# Shaping a nanobody against a Gardnerella endonuclease

The target was an endonuclease from Gardnerella, possibly a single domain of the full protein.

Target sequence: MIAGLGHDIVNVSQFAEQMSVSNGWRALFSTRELRQCSIIAKCKHDNEAIHIAARWAGKESVIKAWCEALGAFEAKYPYTLDNTPWNQIEILSDSHGCPSIHLSSEVKEKLVESLKLQSYENVKWHISLSHDGDVKSDCALASVVVILEIL

Starting nanobody sequence: QVQLQESGGGLVQAGGSLRLSCAASEHSFRIRGVGWFRQAPGKEREFVAAIHIPFGTTYYADSVKGRFTISRDNAKRTQYLQMSSLKPEDTAVYYCAASLNKQPDLRPEAYDYWGQGTQVTVSS

Modelled complex:
Amino acid sequence: MIAGLGHDIVNVSQFAEQMSVSNGWRALFSTRELRQCSIIAKCKHDNEAIHIAARWAGKESVIKAWCEALGAFEAKYPYTLDNTPWNQIEILSDSHGCPSIHLSSEVKEKLVESLKLQSYENVKWHISLSHDGDVKSDCALASVVVILEIL
Amino acid sequence: QVQLQESGGGLVQAGGSLRLSCAASEHSFRIRGVGWFRQAPGKEREFVAAIHIPFGTTYYADSVKGRFTISRDNAKRTQYLQMSSLKPEDTAVYYCAASLNKQPDLRPEAYDYWGQGTQVTVSS
Repeated sequence: MIAGLGHDIVNVSQFAEQMSVSNGWRALFSTRELRQCSIIAKCKHDNEAIHIAARWAGKESVIKAWCEALGAFEAKYPYTLDNTPWNQIEILSDSHGCPSIHLSSEVKEKLVESLKLQSYENVKWHISLSHDGDVKSDCALASVVVILEIL
Repeated sequence: QVQLQESGGGLVQAGGSLRLSCAASEHSFRIRGVGWFRQAPGKEREFVAAIHIPFGTTYYADSVKGRFTISRDNAKRTQYLQMSSLKPEDTAVYYCAASLNKQPDLRPEAYDYWGQGTQVTVSS
């Protein structure tokens, strides 16, 4: 059963501007997410801000899919505006560039509890990620779609 | 439904300081920006300041840069507008606003939720 769908678009130029103001944004990502974004940018000879923005759009899409699923059960999102553990909702890529969603044990428990599931083994994530444009000259965009499936 | 509640308005002499507060409900986990706007009699509502959540990036209108500071206390879920070196031109109703958009916007139309406003009066 498809329990939720999330979609998010990030304007990469505006996101990059936010990154340049301070380093506080780094705490929203895991170390391995940021390492992957740096490696991908080097391989593609582009700006890592594109790849970080795509991960941010992915995290937002996960939350949106989760919130839609909660509405179906009339359940409550377990975090607040200020304490969502963004760096524990990881958007990572394999060696072929395929994105995948990785949650910490704590976030998995909150998901299972909030949706009143028997276990996380019933949860399957689907993700598709695209980006296009030049960060400096065009309105570059990152777009991510996430499906939360409950088997 | 998000509820915004302003406090801290009042009468102050020119050169003085005032701190406005805005509290949002815990049901506001989708909010990505909080802003302050003001409206003087006979004028359009104008942007004052905004802060992006969770990034914490701040934005200011040119007319208030260096005099006003927006901040957030995460433990209290409260945003503040610290106003210093106040001028008679700062006299207005100040509104707290919240947006679901990830980019803080200068336009009132980009904000989804509004407080009732609090009067700030700066005497000469």

The binding site combined nonpolar and polar surfaces. Helices of the target supplied a hydrophobic patch made of F15, W25, L28, W56 and W86, while I63 and C67 formed further nonpolar surface with loop residues Y77 and L81. The polar parts included a strand running from D8 to N11, the helical residues Q14, Q18, E60 and K64, and D82 in a loop.

All structures and outcomes described here were computed, so they reflect predictions about the interface and not measured affinities. Each variant was made from the best design up to that point, called the template, and was compared with it. Residues are numbered sequentially along each chain, without an antibody numbering scheme.

## The hydrophobic patch and the surrounding loops

The change F55->S, in CDR2 of the nanobody, made the modelled interaction far weaker. In the starting design, F55 lay against target residues F15, W25, L28 and W56. With serine there, the nanobody could not be placed reliably on the target. A small hydroxyl side chain probably could not replace the broad nonpolar surface of the ring.

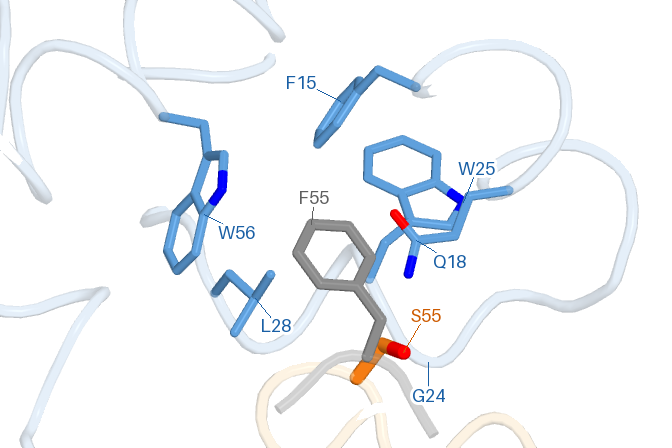
F55->S is shown with the old side chain in gray, the new one in orange, and target residues including F15, W25, L28 and W56 in blue. Dashes in these pictures mark polar contacts in a single prediction; the description keeps to bonds found in a majority of the models.

The variant F29->I + P54->A was a poorer predicted binder. In the template, F29 of CDR1 rested against target C67 and Y77, and P54 of CDR2 met target L28, W56 and W86. Both replacements were nonpolar but smaller, which may have loosened the fit. The variant gave no dependable binding geometry, and the loss could not be assigned to either change alone.

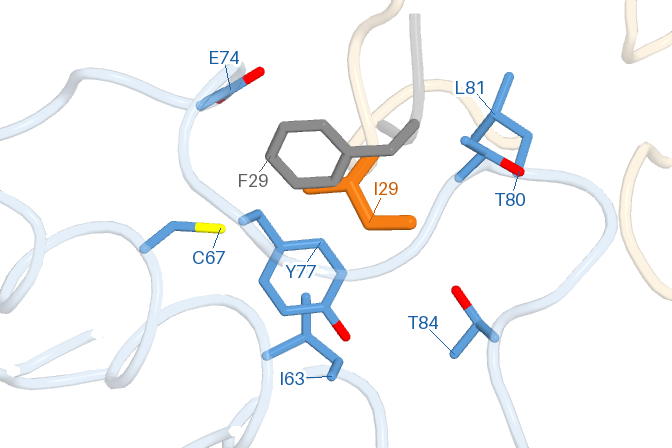
F29->I is shown among target residues including I63, C67, Y77 and L81.

With F55->L, the nanobody was predicted to bind more weakly. Its position on the target was again uncertain, although the penalty was smaller than for serine. Leucine presumably retained some of the hydrophobic character that suited target F15, W25, L28 and W56, but lacked the size and flat face of phenylalanine.

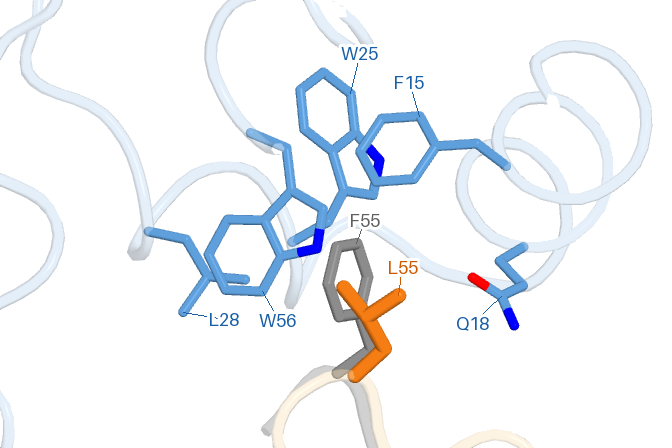
F55->L is shown beside target F15, Q18, W25, L28 and W56.

In CDR3, P104->I was computed to be favorable, and this variant became the template. Proline had only grazed target Q18, and isoleucine made no persistent contact with the target. Nearby, binder K102 gained close packing against target D8, already its salt-bridge partner. Removing proline's backbone constraint may have let the loop settle differently, but the contacts at position 104 did not themselves explain the gain.

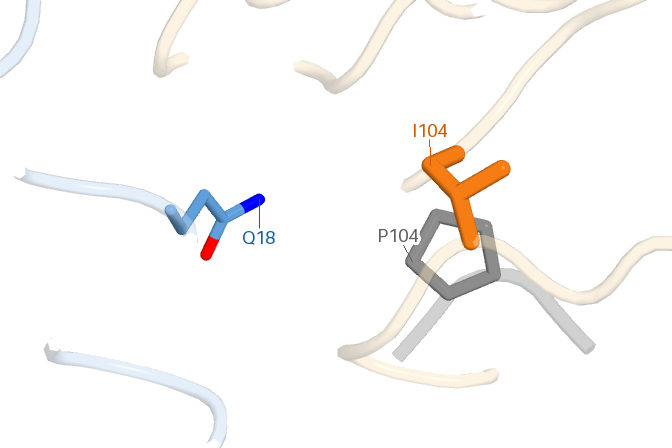
P104->I is shown with target Q18.

The variant carrying F55->V was predicted to bind far worse. The template's phenylalanine touched target F15, Q18, W25, L28 and W56, whereas the valine variant had no well-defined placement. Valine is short and branches next to the backbone, so it probably could not reach across the patch. Together with serine and leucine, it suggested that position 55 needed reach as well as hydrophobicity.

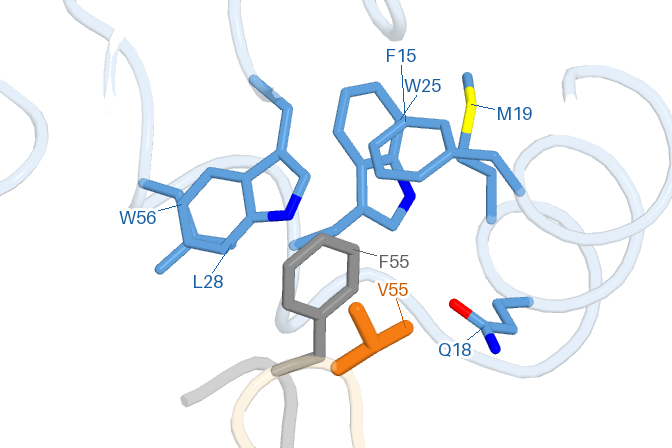
F55->V is shown against target residues including F15, W25, L28 and W56.

At the neighboring position, P54->F produced a far poorer predicted binder. Proline had fitted against target L28, W56 and W86, and no trustworthy arrangement emerged for its replacement. The large ring may have crowded these residues, or the CDR2 turn may have depended on proline's rigidity. A hydrophobic surface does not necessarily have room for a larger hydrophobic side chain.

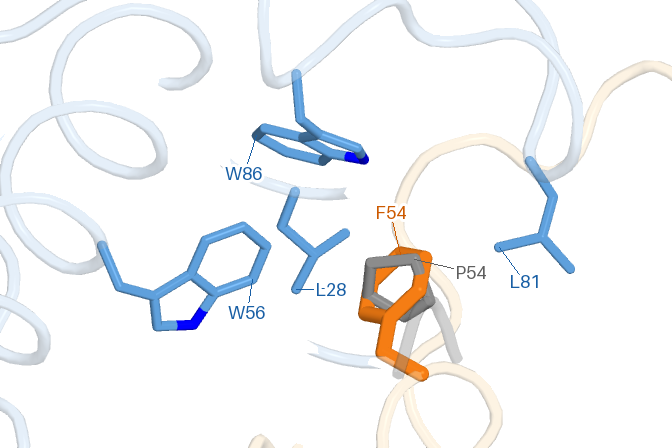
P54->F is shown with target L28, W56, L81 and W86.

## CDR3 and the target strand

The modelled interaction became stronger with K102->H, which was carried forward. Lysine had formed a salt bridge with target D8, hydrogen bonded to the backbone of I9, and lain against D8 and V10. Histidine gave up the salt bridge and backbone bond, but hydrogen bonded to D8 and W56 and fitted against D8, V10, W56 and E60. A compact polar ring seemed to suit this partly acidic, partly nonpolar surface better than a long, flexible cation.

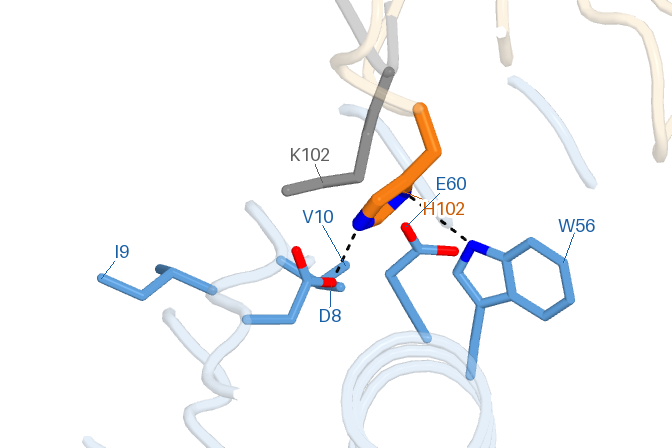
K102->H is shown with target D8, I9, V10, W56 and E60.

The variant H102->D + Q103->N was predicted to bind more tightly, and both changes joined I104 in the template. Binder Q103 had leaned on target Q14. The shorter asparagine instead hydrogen bonded to the backbone of target I9 and N11 and lay against V10 and N11. Binder D102 kept a hydrogen bond to target W56, although it brought a negative charge close to D8, and binder Y59 gained contact with target Q14. The new bonds to the strand may have outweighed the charge repulsion, but neither change was tested alone.

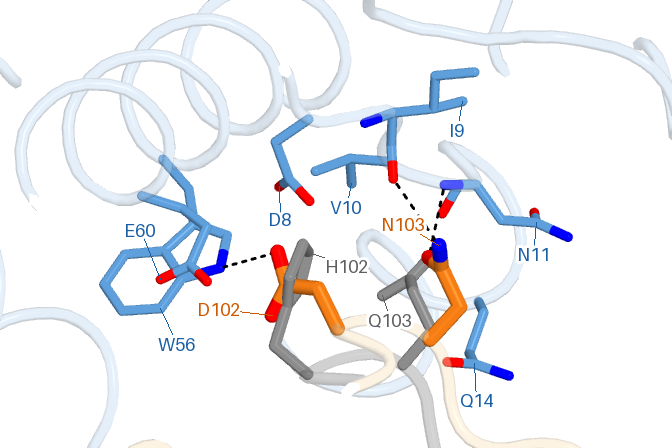
H102->D + Q103->N is shown with target strand residues D8 to N11, along with Q14, W56 and E60.

## CDR1 against the helix

R30->L was computed to be unfavorable. The binder's arginine had touched target K64 and C67, placing like charges close together. Leucine removed that repulsion but kept only the contact with C67, while binder D102 now sat against the negatively charged target E60. The lost packing and the new repulsion may have cost more than was gained by relieving the original charge pairing.

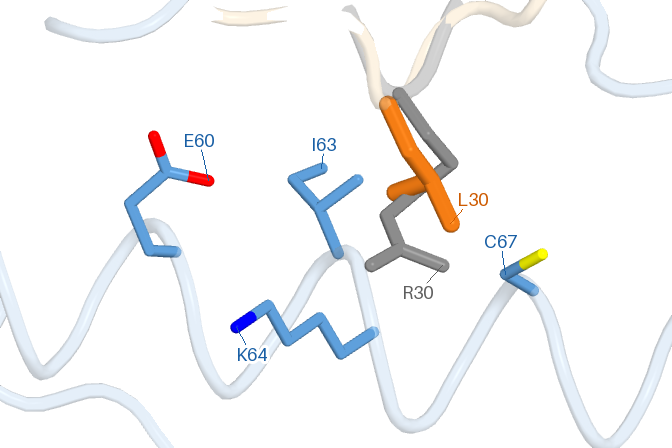
R30->L is shown beside target E60, I63, K64 and C67.

The F29->W variant was predicted to bind worse than the template. Tryptophan met the same target residues as phenylalanine, namely I63, C67 and Y77, so the contacts offered no clear explanation. The larger ring found no new partner in return for its added bulk.

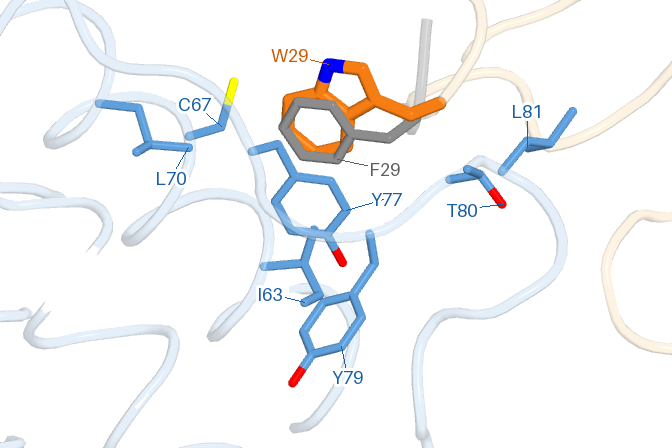
F29->W is shown among target residues including I63, C67, L70 and Y77.

## Around the target's glutamines

With N103->H in CDR3, the modelled interaction became much weaker. Histidine lost asparagine's hydrogen bonds to the backbone of target I9 and N11 and only brushed Q14. Other loops were affected too: binder F29 gained contacts with target P78, Y79 and T80, while binder P54, T57 and Y59 lost those with target L28, Q18 and Q14, respectively. This suggested that the small amide anchored CDR3 to the strand and helped orient the whole nanobody.

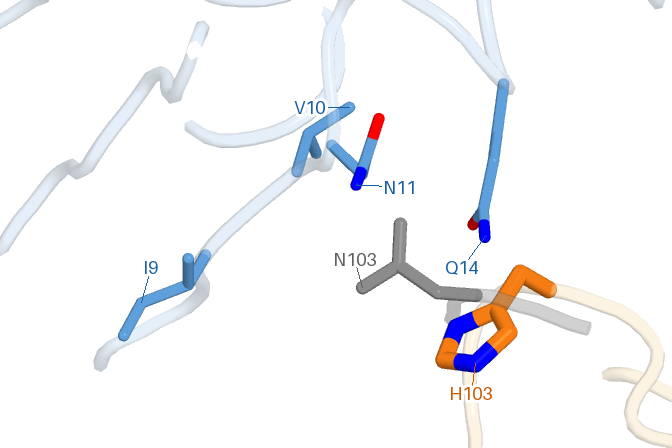
N103->H is shown with target I9, V10, N11 and Q14.

The change I104->Y gave a much poorer predicted binder. In this template, I104 hydrogen bonded to target Q14 through its backbone. Tyrosine lay against Q14 and Q18, but that bond disappeared, as did the packing of binder Y59, D102 and N103 against target Q14, D8 and N11, respectively. D102 also approached target E60. Accommodating the ring apparently disturbed the surrounding polar contacts.

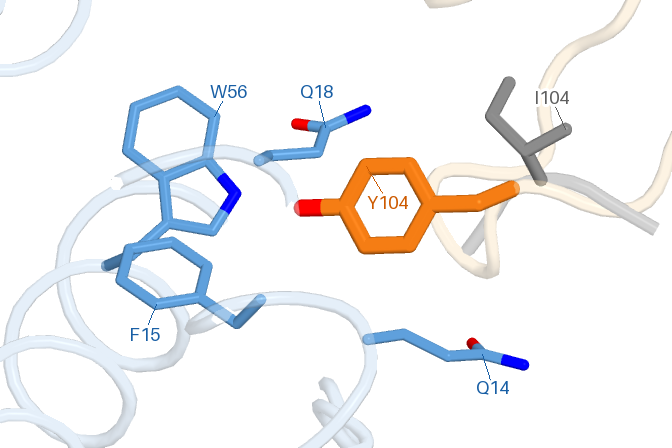
I104->Y is shown with target Q14, F15, Q18 and W56.

In CDR2, Y59->R was computed to be strongly unfavorable. Tyrosine had rested against target Q14 and Q18 and hydrogen bonded to Q18, whereas arginine found no lasting partner. Binder N103 also lost its bond to target I9 and its contact with V10, and binder D102 shifted its packing from target D8 to E60. The tyrosine may therefore have braced CDR3 indirectly, by holding the nanobody against the glutamines.

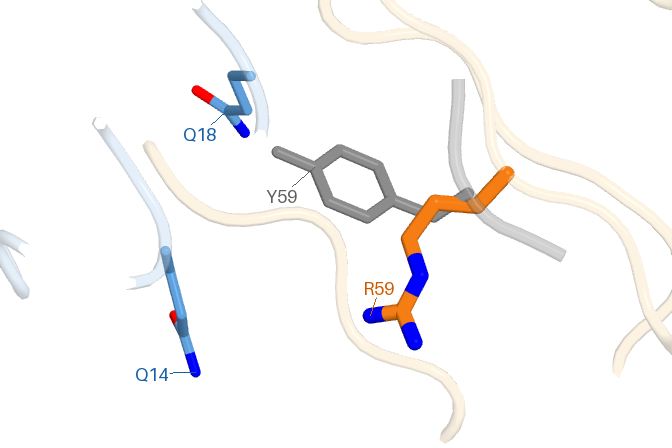
Y59->R is shown beside target Q14 and Q18.

## Polar and aromatic contacts across the loops

The nanobody bearing R32->N in CDR1 was predicted to bind far more weakly. Arginine had formed a salt bridge with target E60 and lain against both E60 and W86. The variant could not be positioned with confidence. Asparagine, being short and neutral, probably supplied neither the ion pair nor the contact with tryptophan.

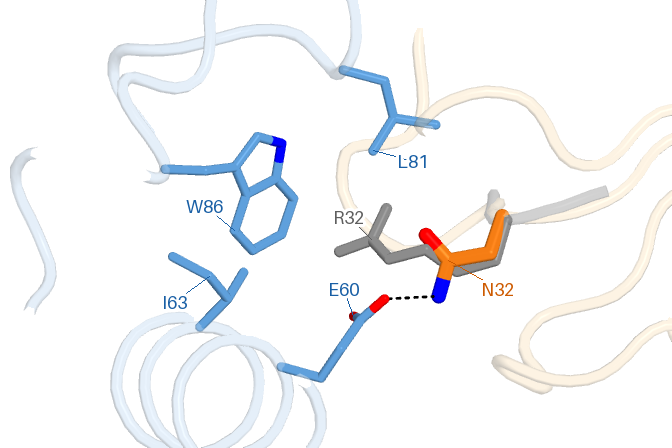
R32->N is shown with target E60, I63, L81 and W86.

Y59->D made the modelled interaction far weaker, and no reliable complex emerged. Aspartate lacked the ring and the reach with which tyrosine had engaged target Q14 and Q18. Since replacements of either charge fared badly, the likely common cause was the loss of tyrosine's combined packing and hydrogen bonding.

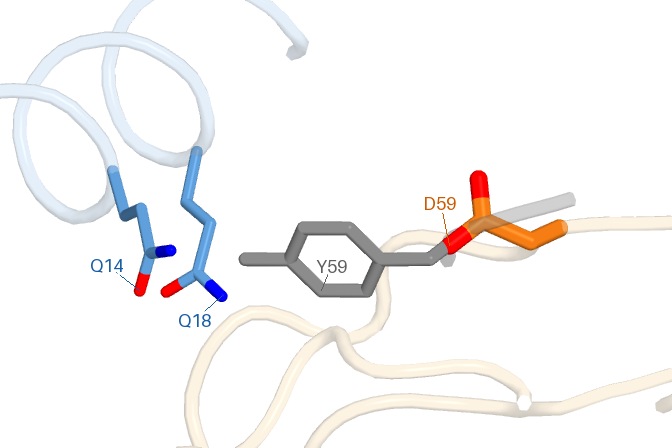
Y59->D is shown next to target Q14 and Q18.

The R32->K variant was a far poorer predicted binder. Although lysine preserved the positive charge, the binding geometry was left unresolved, as it had been with asparagine. Charge alone thus appeared insufficient. Arginine's flat guanidinium group can share several hydrogen bonds with a carboxylate and lie against an aromatic ring, which plausibly suited target E60 and W86 together.

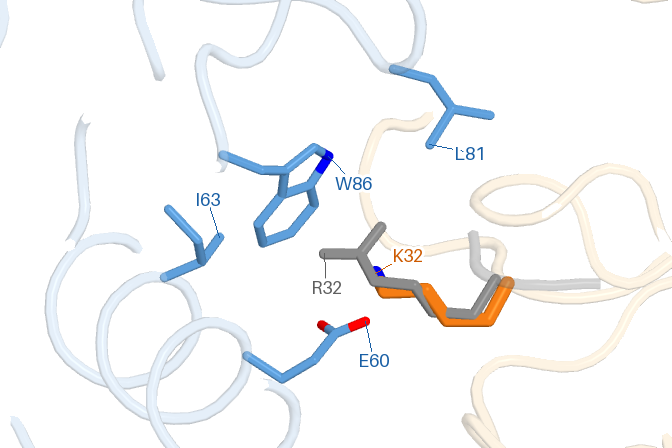
R32->K is shown among target E60, I63, L81 and W86.

The combination F29->Y + D102->L was predicted to bind worse. Tyrosine kept the contacts with target I63, C67 and Y77. Leucine touched target F15 and W56, removing the repulsion with D8 but also the hydrogen bond to W56. Binder H52 gained a hydrogen bond to target Q18, binder T57 moved from target Q18 to V21, and binder N103 met target Q14. However, binder P54 lost contact with target W86, and binder F55 with target W56. This loosening at the hydrophobic patch may explain the result, though the effects of the two changes could not be separated.

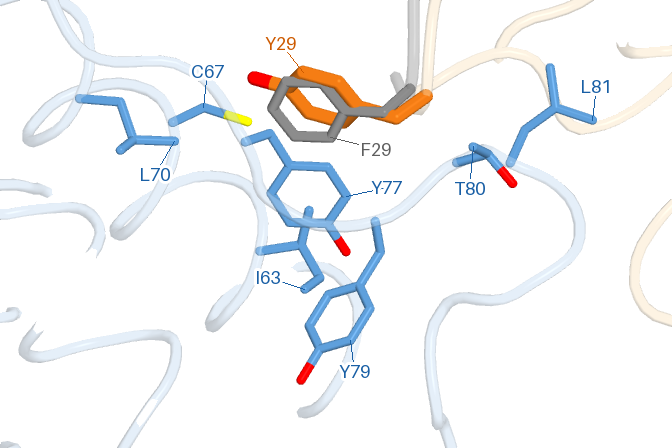
F29->Y is shown with target residues including I63, C67, L70 and Y77.

## The interface as a whole

The best design carried K102->D + Q103->N + P104->I, with histidine having served as an intermediate at position 102. It was predicted to bind far better than the starting nanobody, and its modelled interface was of moderate confidence.

Final nanobody sequence: QVQLQESGGGLVQAGGSLRLSCAASEHSFRIRGVGWFRQAPGKEREFVAAIHIPFGTTYYADSVKGRFTISRDNAKRTQYLQMSSLKPEDTAVYYCAASLNDNIDLRPEAYDYWGQGTQVTVSS

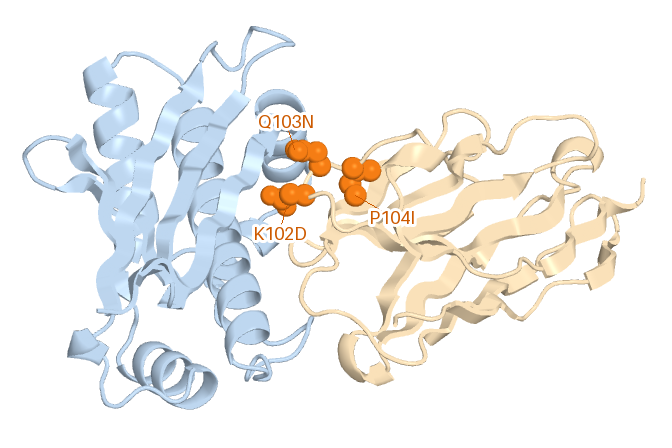
The final complex is shown with the target in pale blue, the binder in pale orange, and the side chains that differ from the start as orange spheres.

The predictions favored keeping the core contacts of CDR1 and CDR2: an aromatic F55 and a compact P54 on the hydrophobic patch, arginine specifically at position 32 for target E60 and W86, and Y59 against target Q14 and Q18. Binder F29 was preferred to tryptophan, and R30 to leucine. Binder I31 and I53 covered target L81, and framework residues R72 and N74 met target D82, but these positions were never varied.

In CDR3, the predictions favored compact polar residues at positions 102 and 103, able to hydrogen bond to target W56 and to the strand backbone, followed by isoleucine in preference to proline or tyrosine at 104. They argued against shrinking F55, placing bulky rings at 54, 103 or 104, putting a charge at 59, or treating lysine as equivalent to R32. They also gave no support to replacing a residue with leucine merely because it lay near a like charge, since its packing and hydrogen bonds could be lost along with the repulsion.